The binder covered a surface of the betaproteobacterial cobalamin biosynthesis protein CbiX where helices and loops from both ends of the chain met a stretch from its middle. Aromatic and aliphatic side chains lay there alongside polar and charged ones.

Target sequence: MVKKAIILFSHGARDPRWKEPIINVQKLIQAQNPEMIVELAFLELMSPTLSECIEDIISKEIYQMTLVPIFFGQGGHIREDLPKLLAACSQKYPQMDLTVKPAVGEDLGVLQAIAKYCTDQ

Starting minibinder, 89 residues: NDNAPKDPVSREKVRRFMRIVAALERARAAYERGDRGVRFTQAQLDEMFRLYEQVFDRIGKGQNLAAPLLLLFMRDLIRQGEDHLREVN

The two are predicted to dock like this:
């Protein structure tokens, strides 16, 4: 039975309250999957960074991970920076099996849920 | 009140927020064309932050998955505004 982790990866923000919606997603996942390990990682401004998060997961002897990028747009530095960051992480931890999902903003179901919220009475 | 469909105050704030997003989109497109006369301002970015905080305060603790997704969507749009101001300044 191989343990797996999910990494919810976002930009970060200077205001610590702004990670609270990501924590809410984490809680929703864990409420329906109590054995699932769900961690948060940030590109900048908050801890942990992706590298620190991966290192912590590996310290728990977990090597299978799914990265879920919490992004809605393809800003220039994200499009350029994320592939480089992922390549560096894979080189640093060769025993890691990292699966990267499409960003949540590319998922039609996510976009439809937001649209429904904006238009429901 | 974690039922997003029953919060017309939050929906109106989101509509105002999205109007500012439309302004940001116009400014970004104009900037890429070389037109510096169509501007997105710090005041508009500050208003996005204020509207986000007001929505966050009303729906941020709900168990409805749509509320966290909306808040993450709005936060990412604010980041895009921040990035634009950094680029043009």
């Amino acid at each position: 039975m191989v343990k797996k982790a999910i990494i919810l990866f976002s930009h970060g923000a200077r205001d610590p309250r702004w990670k609270e919606p990501i924590i809410n997603v984490q809680k929703l996942i864990q409420a329906q999957n109590p054995e699932m390990i769900v961690e948060l990682a940030f590109l900048e401004l908050m801890s942990p960074t992706l590298s620190e998060c991966i290192e912590d997961i590996i310290s728990k002897e977990i090597y299978q991970m799914t990265l879920v990028p919490i992004f809605f747009g393809q800003g220039g530095h994200i499009r350029e920076d994320l592939p480089k960051l992922l390549a560096a992480c894979s080189q640093k931890y060769p025993q890691m099996d990292l699966t990267v999902k499409p960003a949540v903003g590319e998922d039609l179901g996510v976009l439809q849920a937001i649209a429904k919220y904006c238009t429901d009475q | 009140n974690d039922n997003a469909p029953k919060d017309p105050v939050s929906r109106e704030k989101v509509r105002r927020f999205m109007r500012i997003v439309a302004a940001l989109e116009r400014a970004r497109a104009a900037y890429e064309r070389g037109d510096r006369g169509v501007r997105f301002t710090q005041a508009q970015l500050d208003e996005m932050f204020r509207l986000y905080e007001q929505v966050f305060d009303r729906i941020g603790k709900g168990q409805n998955l749509a509320a966290p997704l909306l808040l993450l969507f709005m936060r990412d749009l604010i980041r895009q505004g921040e990035d634009h101001l950094r680029e043009v300044n």

All structures and outcomes here reflect a model's predictions, not laboratory measurements. Each variant was built on, and compared with, the best design so far, called the incumbent.

## Variant 1: Y52F

Y52F removed the hydroxyl from Tyr52 in binder helix 2. Its contacts were unknown, since the starting design could not be placed reliably on the target. The predicted effect was negative. The variant's placement was also uncertain, leaving the loss unexplained.

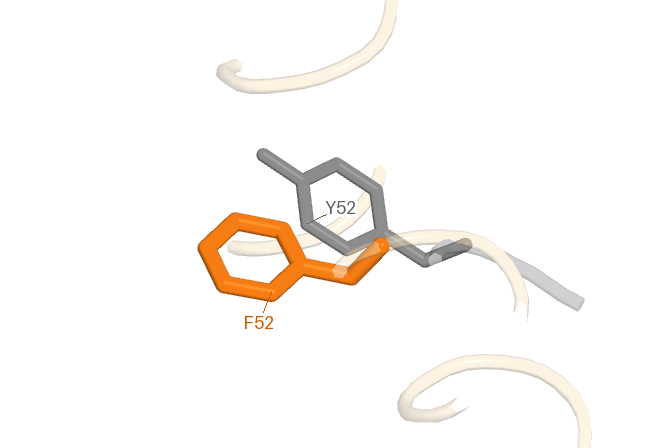
Y52F, with the old binder overlaid on the new pose; close-ups show old side chains in gray, new in orange and target residues in blue, though none is near enough here. Each close-up shows one of several predicted models, with close polar atoms joined by dashes; the text counts only contacts that most of the models share.

## Variant 2: Y52V

Y52V replaced the same tyrosine with a small, branched residue. A predicted loss followed, still without a dependable pose. Both replacements lacked the hydroxyl, which may therefore matter.

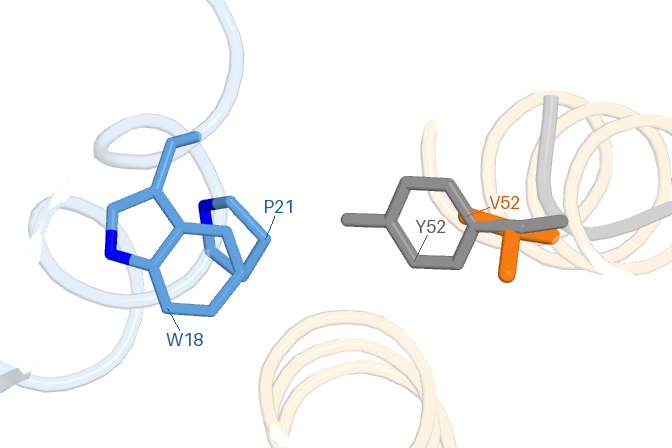
Y52V near target Trp18 and Pro21.

## Variant 3: F56L and A66Q

F56L shrank a side chain in binder helix 2 and A66Q enlarged one in helix 3; neither had known partners. The pair gave a predicted loss that could not be assigned to either edit, and placement stayed unresolved.

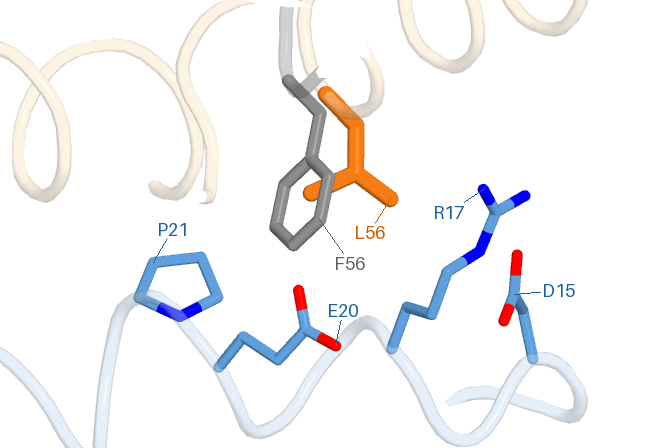
F56L with target Asp15, Arg17, Glu20 and Pro21.

## Variant 4: A66D

A66D gave that same helix 3 position a negative charge. The result was a predicted loss. No reliable contacts explained it, although aspartate generally suits helices less than alanine does.

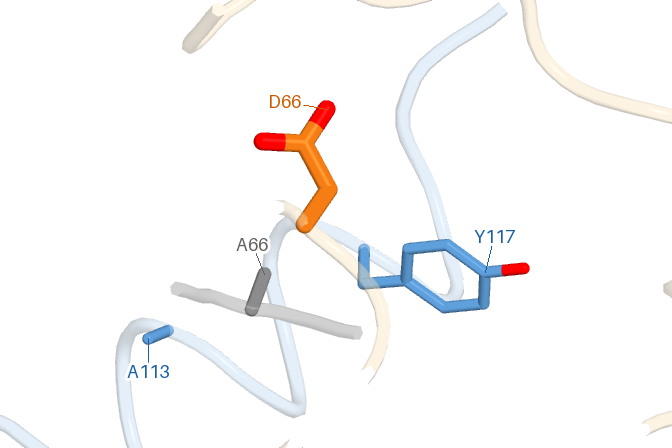
A66D beside target Ala113 and Tyr117.

## Variant 5: A4S

A4S added a hydroxyl in the binder's N-terminal loop, where contacts were likewise undefined. The predicted effect was neutral and the pose remained uncertain, so the start stayed the incumbent.

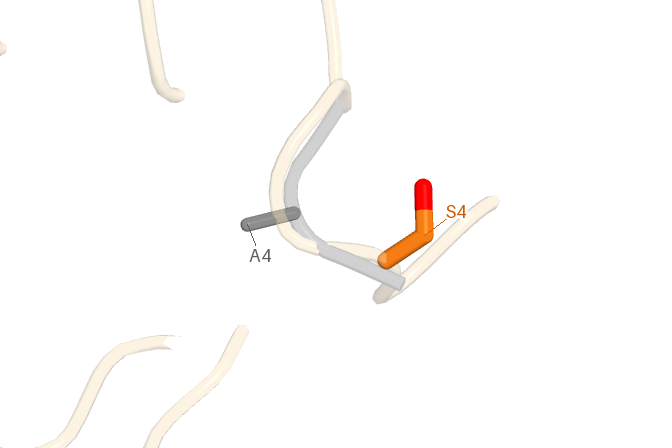
A4S, with the old binder overlaid on the new pose and no target residue in range.

## Variant 6: R75Q

R75Q exchanged Arg75 in binder helix 3, whose partners were unknown, for a shorter, neutral amide. The predicted gain was large, and this variant became the incumbent. In a now credible pose, Gln75 lay against target Trp18 and hydrogen-bonded to its backbone. Glutamine probably met that polar group without crowding a long, charged side chain into the interface.

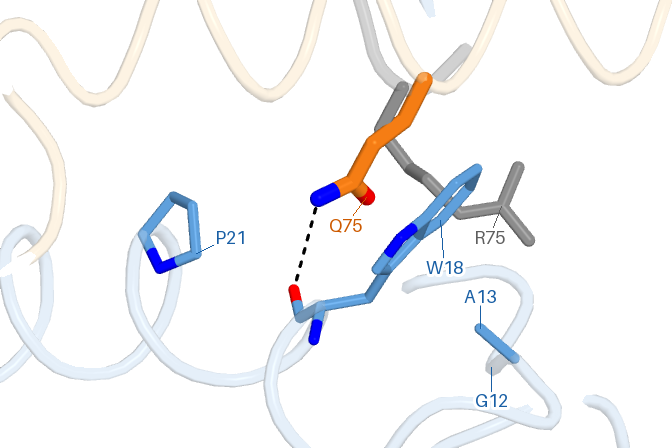
R75Q with target Gly12, Ala13, Trp18 and Pro21.

## Variant 7: G60Y and P68V

G60Y replaced a binder loop glycine that grazed target Asn24, and P68V a helix 3 proline resting on target Pro21 and Asn24. The predicted effect was strongly negative. Val68 kept those partners, while Tyr60 reached target Glu20 and Pro21, hydrogen-bonding to the Glu20 backbone. Losing the special backbone geometry of glycine or proline may have outweighed the added contacts.

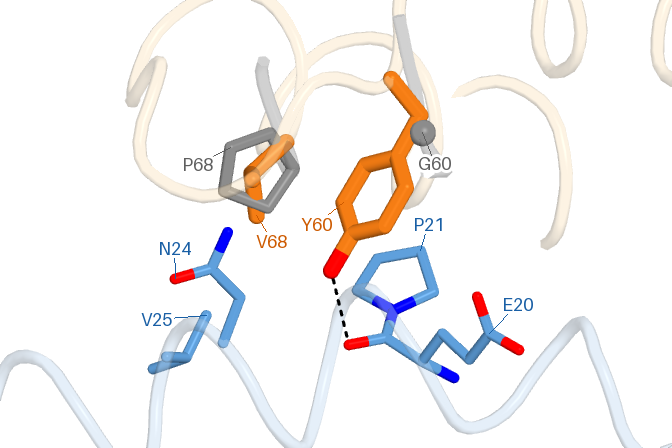
G60Y and P68V with target Glu20, Pro21, Asn24 and Val25.

## Variant 8: L72K

L72K altered Leu72 in binder helix 3, which nestled against target Pro21, Ile22 and Ile70. It brought a predicted loss. Lysine traded target Ile22 for target Phe72, and its charge was probably costly to bury in this nonpolar patch.

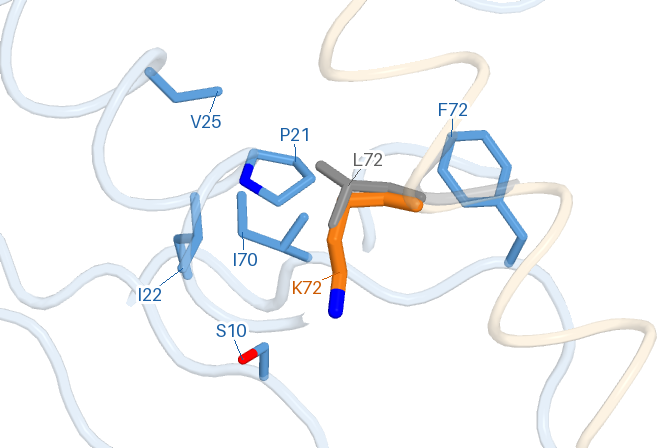
L72K among target Pro21, Ile22, Ile70 and Phe72.

## Variant 9: A4W and L69V

A4W enlarged a binder loop residue with no consistent partner, while L69V shortened a helix 3 leucine touching target Val110 and Ile114. Their joint predicted effect was negative. Trp4 reached target Ala113, Ile114 and Tyr117, but Val69 no longer met Val110. Thinner packing there was one possible cause, though neither edit was tested alone.

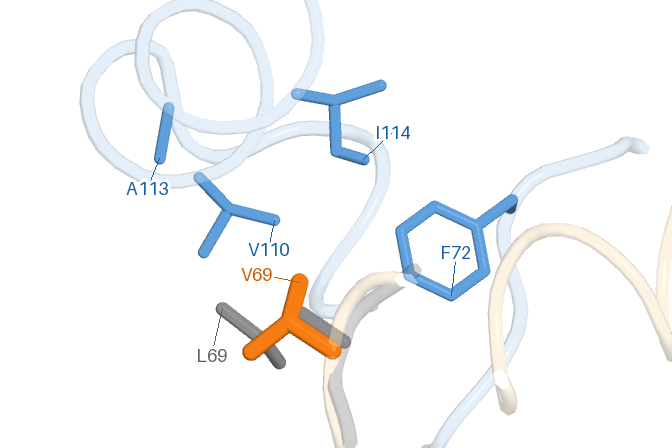
L69V with target Phe72, Val110, Ala113 and Ile114.

## Variant 10: D57E

D57E lengthened an acid in binder helix 2 that only brushed target Arg17. There was no appreciable predicted change, and the incumbent stood. Glutamate kept the same charge and the same marginal contact.

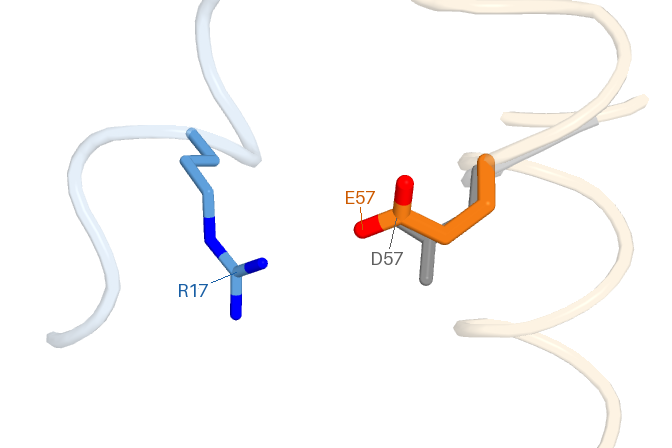
D57E beside target Arg17.

## Variant 11: K6L

K6L replaced a binder loop lysine that leaned on target Gln121. The predicted effect was positive, and the edit was carried forward. Leu6 settled against target Tyr117 and Cys118, with a main-chain hydrogen bond to Tyr117, and binder Leu70 also reached Cys118. A nonpolar side chain likely suited these neighbors better.

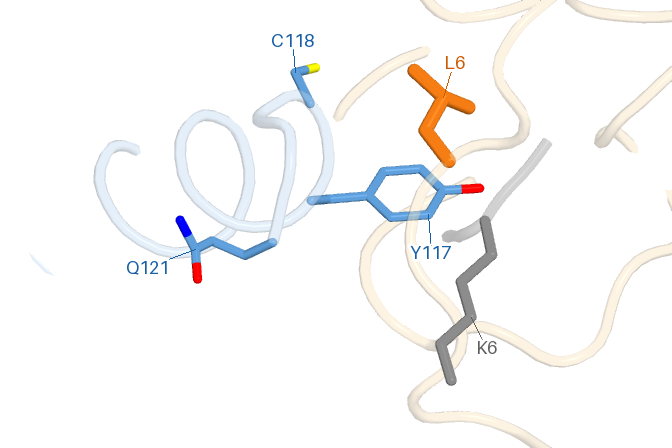
K6L with target Tyr117, Cys118 and Gln121.

## Variant 12: L6F and L65N

L6F enlarged the binder leucine on target Tyr117 and Cys118, and L65N made a loop residue on target Leu28 polar. A large predicted loss resulted. Phe6 lost Cys118 and the main-chain bond, Asn65 scarcely reached Leu28, and binder Arg11 lost its salt bridge to target Asp120. Poorer nonpolar fit at either edited site could have been responsible.

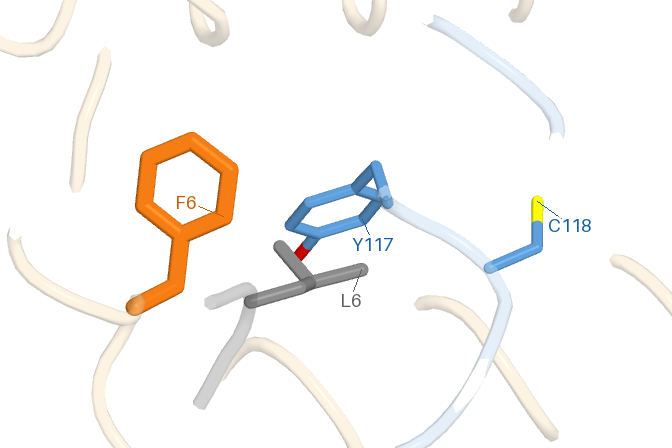
L6F beside target Tyr117 and Cys118.

## Variant 13: G62S and R79H

G62S changed a binder loop glycine without a stable partner. R79H changed a helix 3 arginine that touched target His11 and Trp18 and hydrogen-bonded to the Gly12 backbone. Together they gave a predicted gain and entered the incumbent. His79 preserved the arginine's contacts, and Ser62 skimmed target Tyr117. Elsewhere, contacts shifted: binder Asp76 gained target Phe71, for example, while binder Leu6 lost its main-chain bond. Histidine may have done the same job more compactly, but the credit could not be divided.

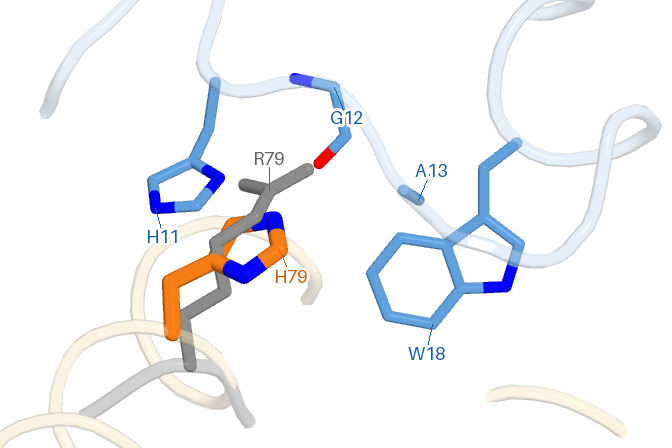
R79H with target His11, Gly12, Ala13 and Trp18.

## Variant 14: I78F and Q80H

I78F and Q80H put rings into binder helix 3, where Ile78 contacted target Trp18 and Gln80 lightly touched target Phe72 and Gly73. The predicted loss was large, and the binder could no longer be placed reliably. Crowding by either ring was possible, but no contacts could confirm it.

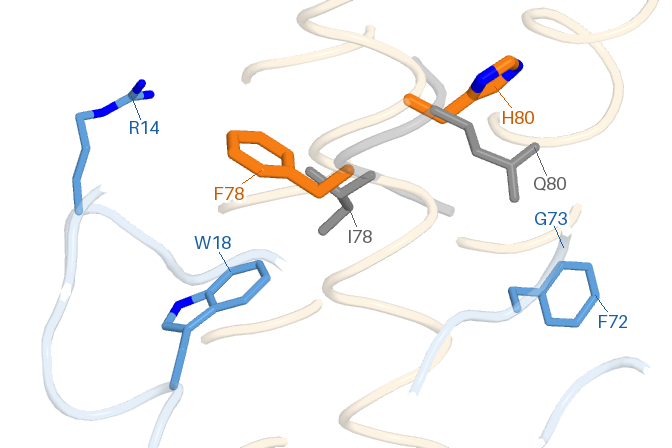
I78F and Q80H with target Arg14, Trp18, Phe72 and Gly73.

## Variant 15: Q75I

Q75I removed the binder amide bonded to the backbone of target Trp18. Its predicted effect was strongly negative. Isoleucine still lay against Trp18, but its side chain could not hydrogen-bond. Alongside arginine's poor showing, this suggested that the site favored a neutral, polar residue of moderate length.

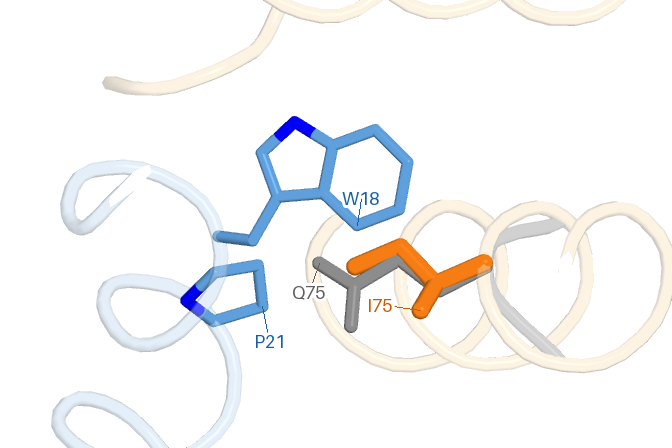
Q75I near target Trp18 and Pro21.

## Variant 16: L70S

L70S replaced a leucine in binder helix 3 that rested on target Tyr117 and Cys118. This single edit caused a large predicted loss. Serine retained only Tyr117 and was probably too small and polar to cover the patch.

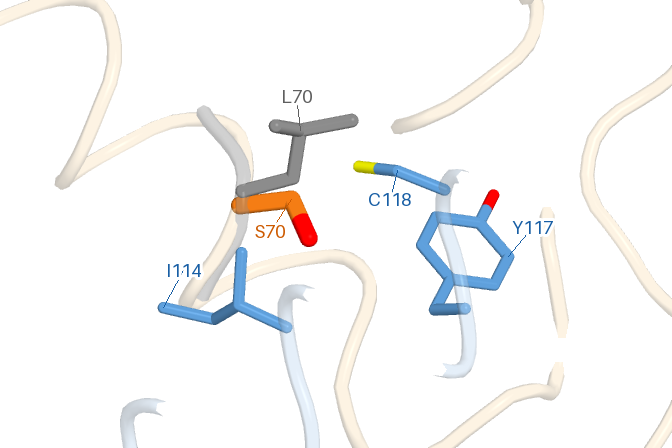
L70S with target Ile114, Tyr117 and Cys118.

## Variant 17: L65F

L65F enlarged the binder loop leucine touching target Leu28. The predicted effect was neutral, and the edit was not kept. Phenylalanine held the same contact, suggesting room for either hydrophobic shape.

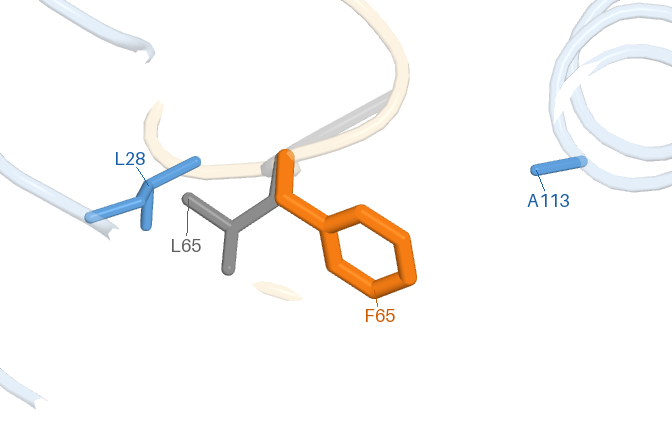
L65F beside target Leu28 and Ala113.

## Variant 18: F73M and D83E

In binder helix 3, F73M changed a residue against target Phe72 and Ile114, and D83E one against target His77. Neither a predicted gain nor a loss emerged, so the incumbent remained. Met73 kept its partners, and Glu83 hydrogen-bonded to the side chain and backbone of His77. Those bonds may have added little, or the edits may have offset each other.

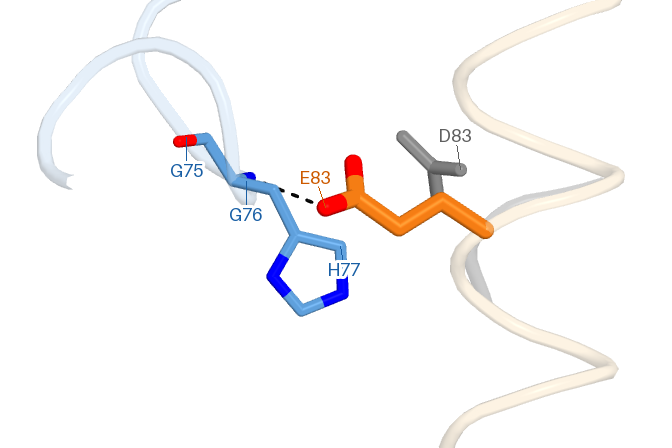
D83E with target Gly75, Gly76 and His77.

## The best design and what the predictions favor

Variant 13, carrying K6L, G62S, R75Q and R79H, was the best overall, with a confidently modelled interface and a large predicted gain over the start.

Final sequence: NDNAPLDPVSREKVRRFMRIVAALERARAAYERGDRGVRFTQAQLDEMFRLYEQVFDRIGKSQNLAAPLLLLFMQDLIHQGEDHLREVN

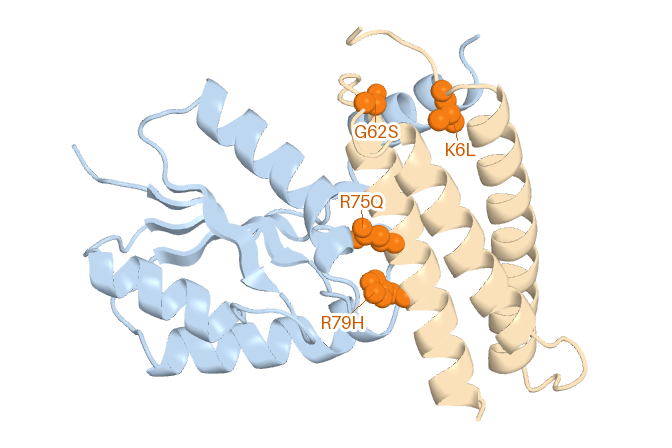
The final complex, with the target pale blue, the binder pale orange and side chains differing from the start as orange spheres.

Binder helix 3 carried much of the modelled interface. Around target Trp18, the predictions favor a neutral hydrogen-bonding side chain, binder Gln75, flanked by Tyr52, Ile78 and His79. Binder Asp76 bonded to the backbone of target Phe72 and Gly73, and binder Glu53 and Asp57 paired with target Arg17, although no variant removed these acids.

On the nonpolar patches, the predictions favor binder leucines: Leu72 against target Pro21, Ile22 and Ile70, and Leu6 and Leu70 against target Tyr117 and Cys118. Binder position 65 accepted leucine or phenylalanine. The predictions disfavor arginine or isoleucine at binder position 75, lysine at 72 and serine at 70. On the weaker evidence of paired edits, they also disfavor adding rings at 78 and 80 together, or replacing both Gly60 and Pro68.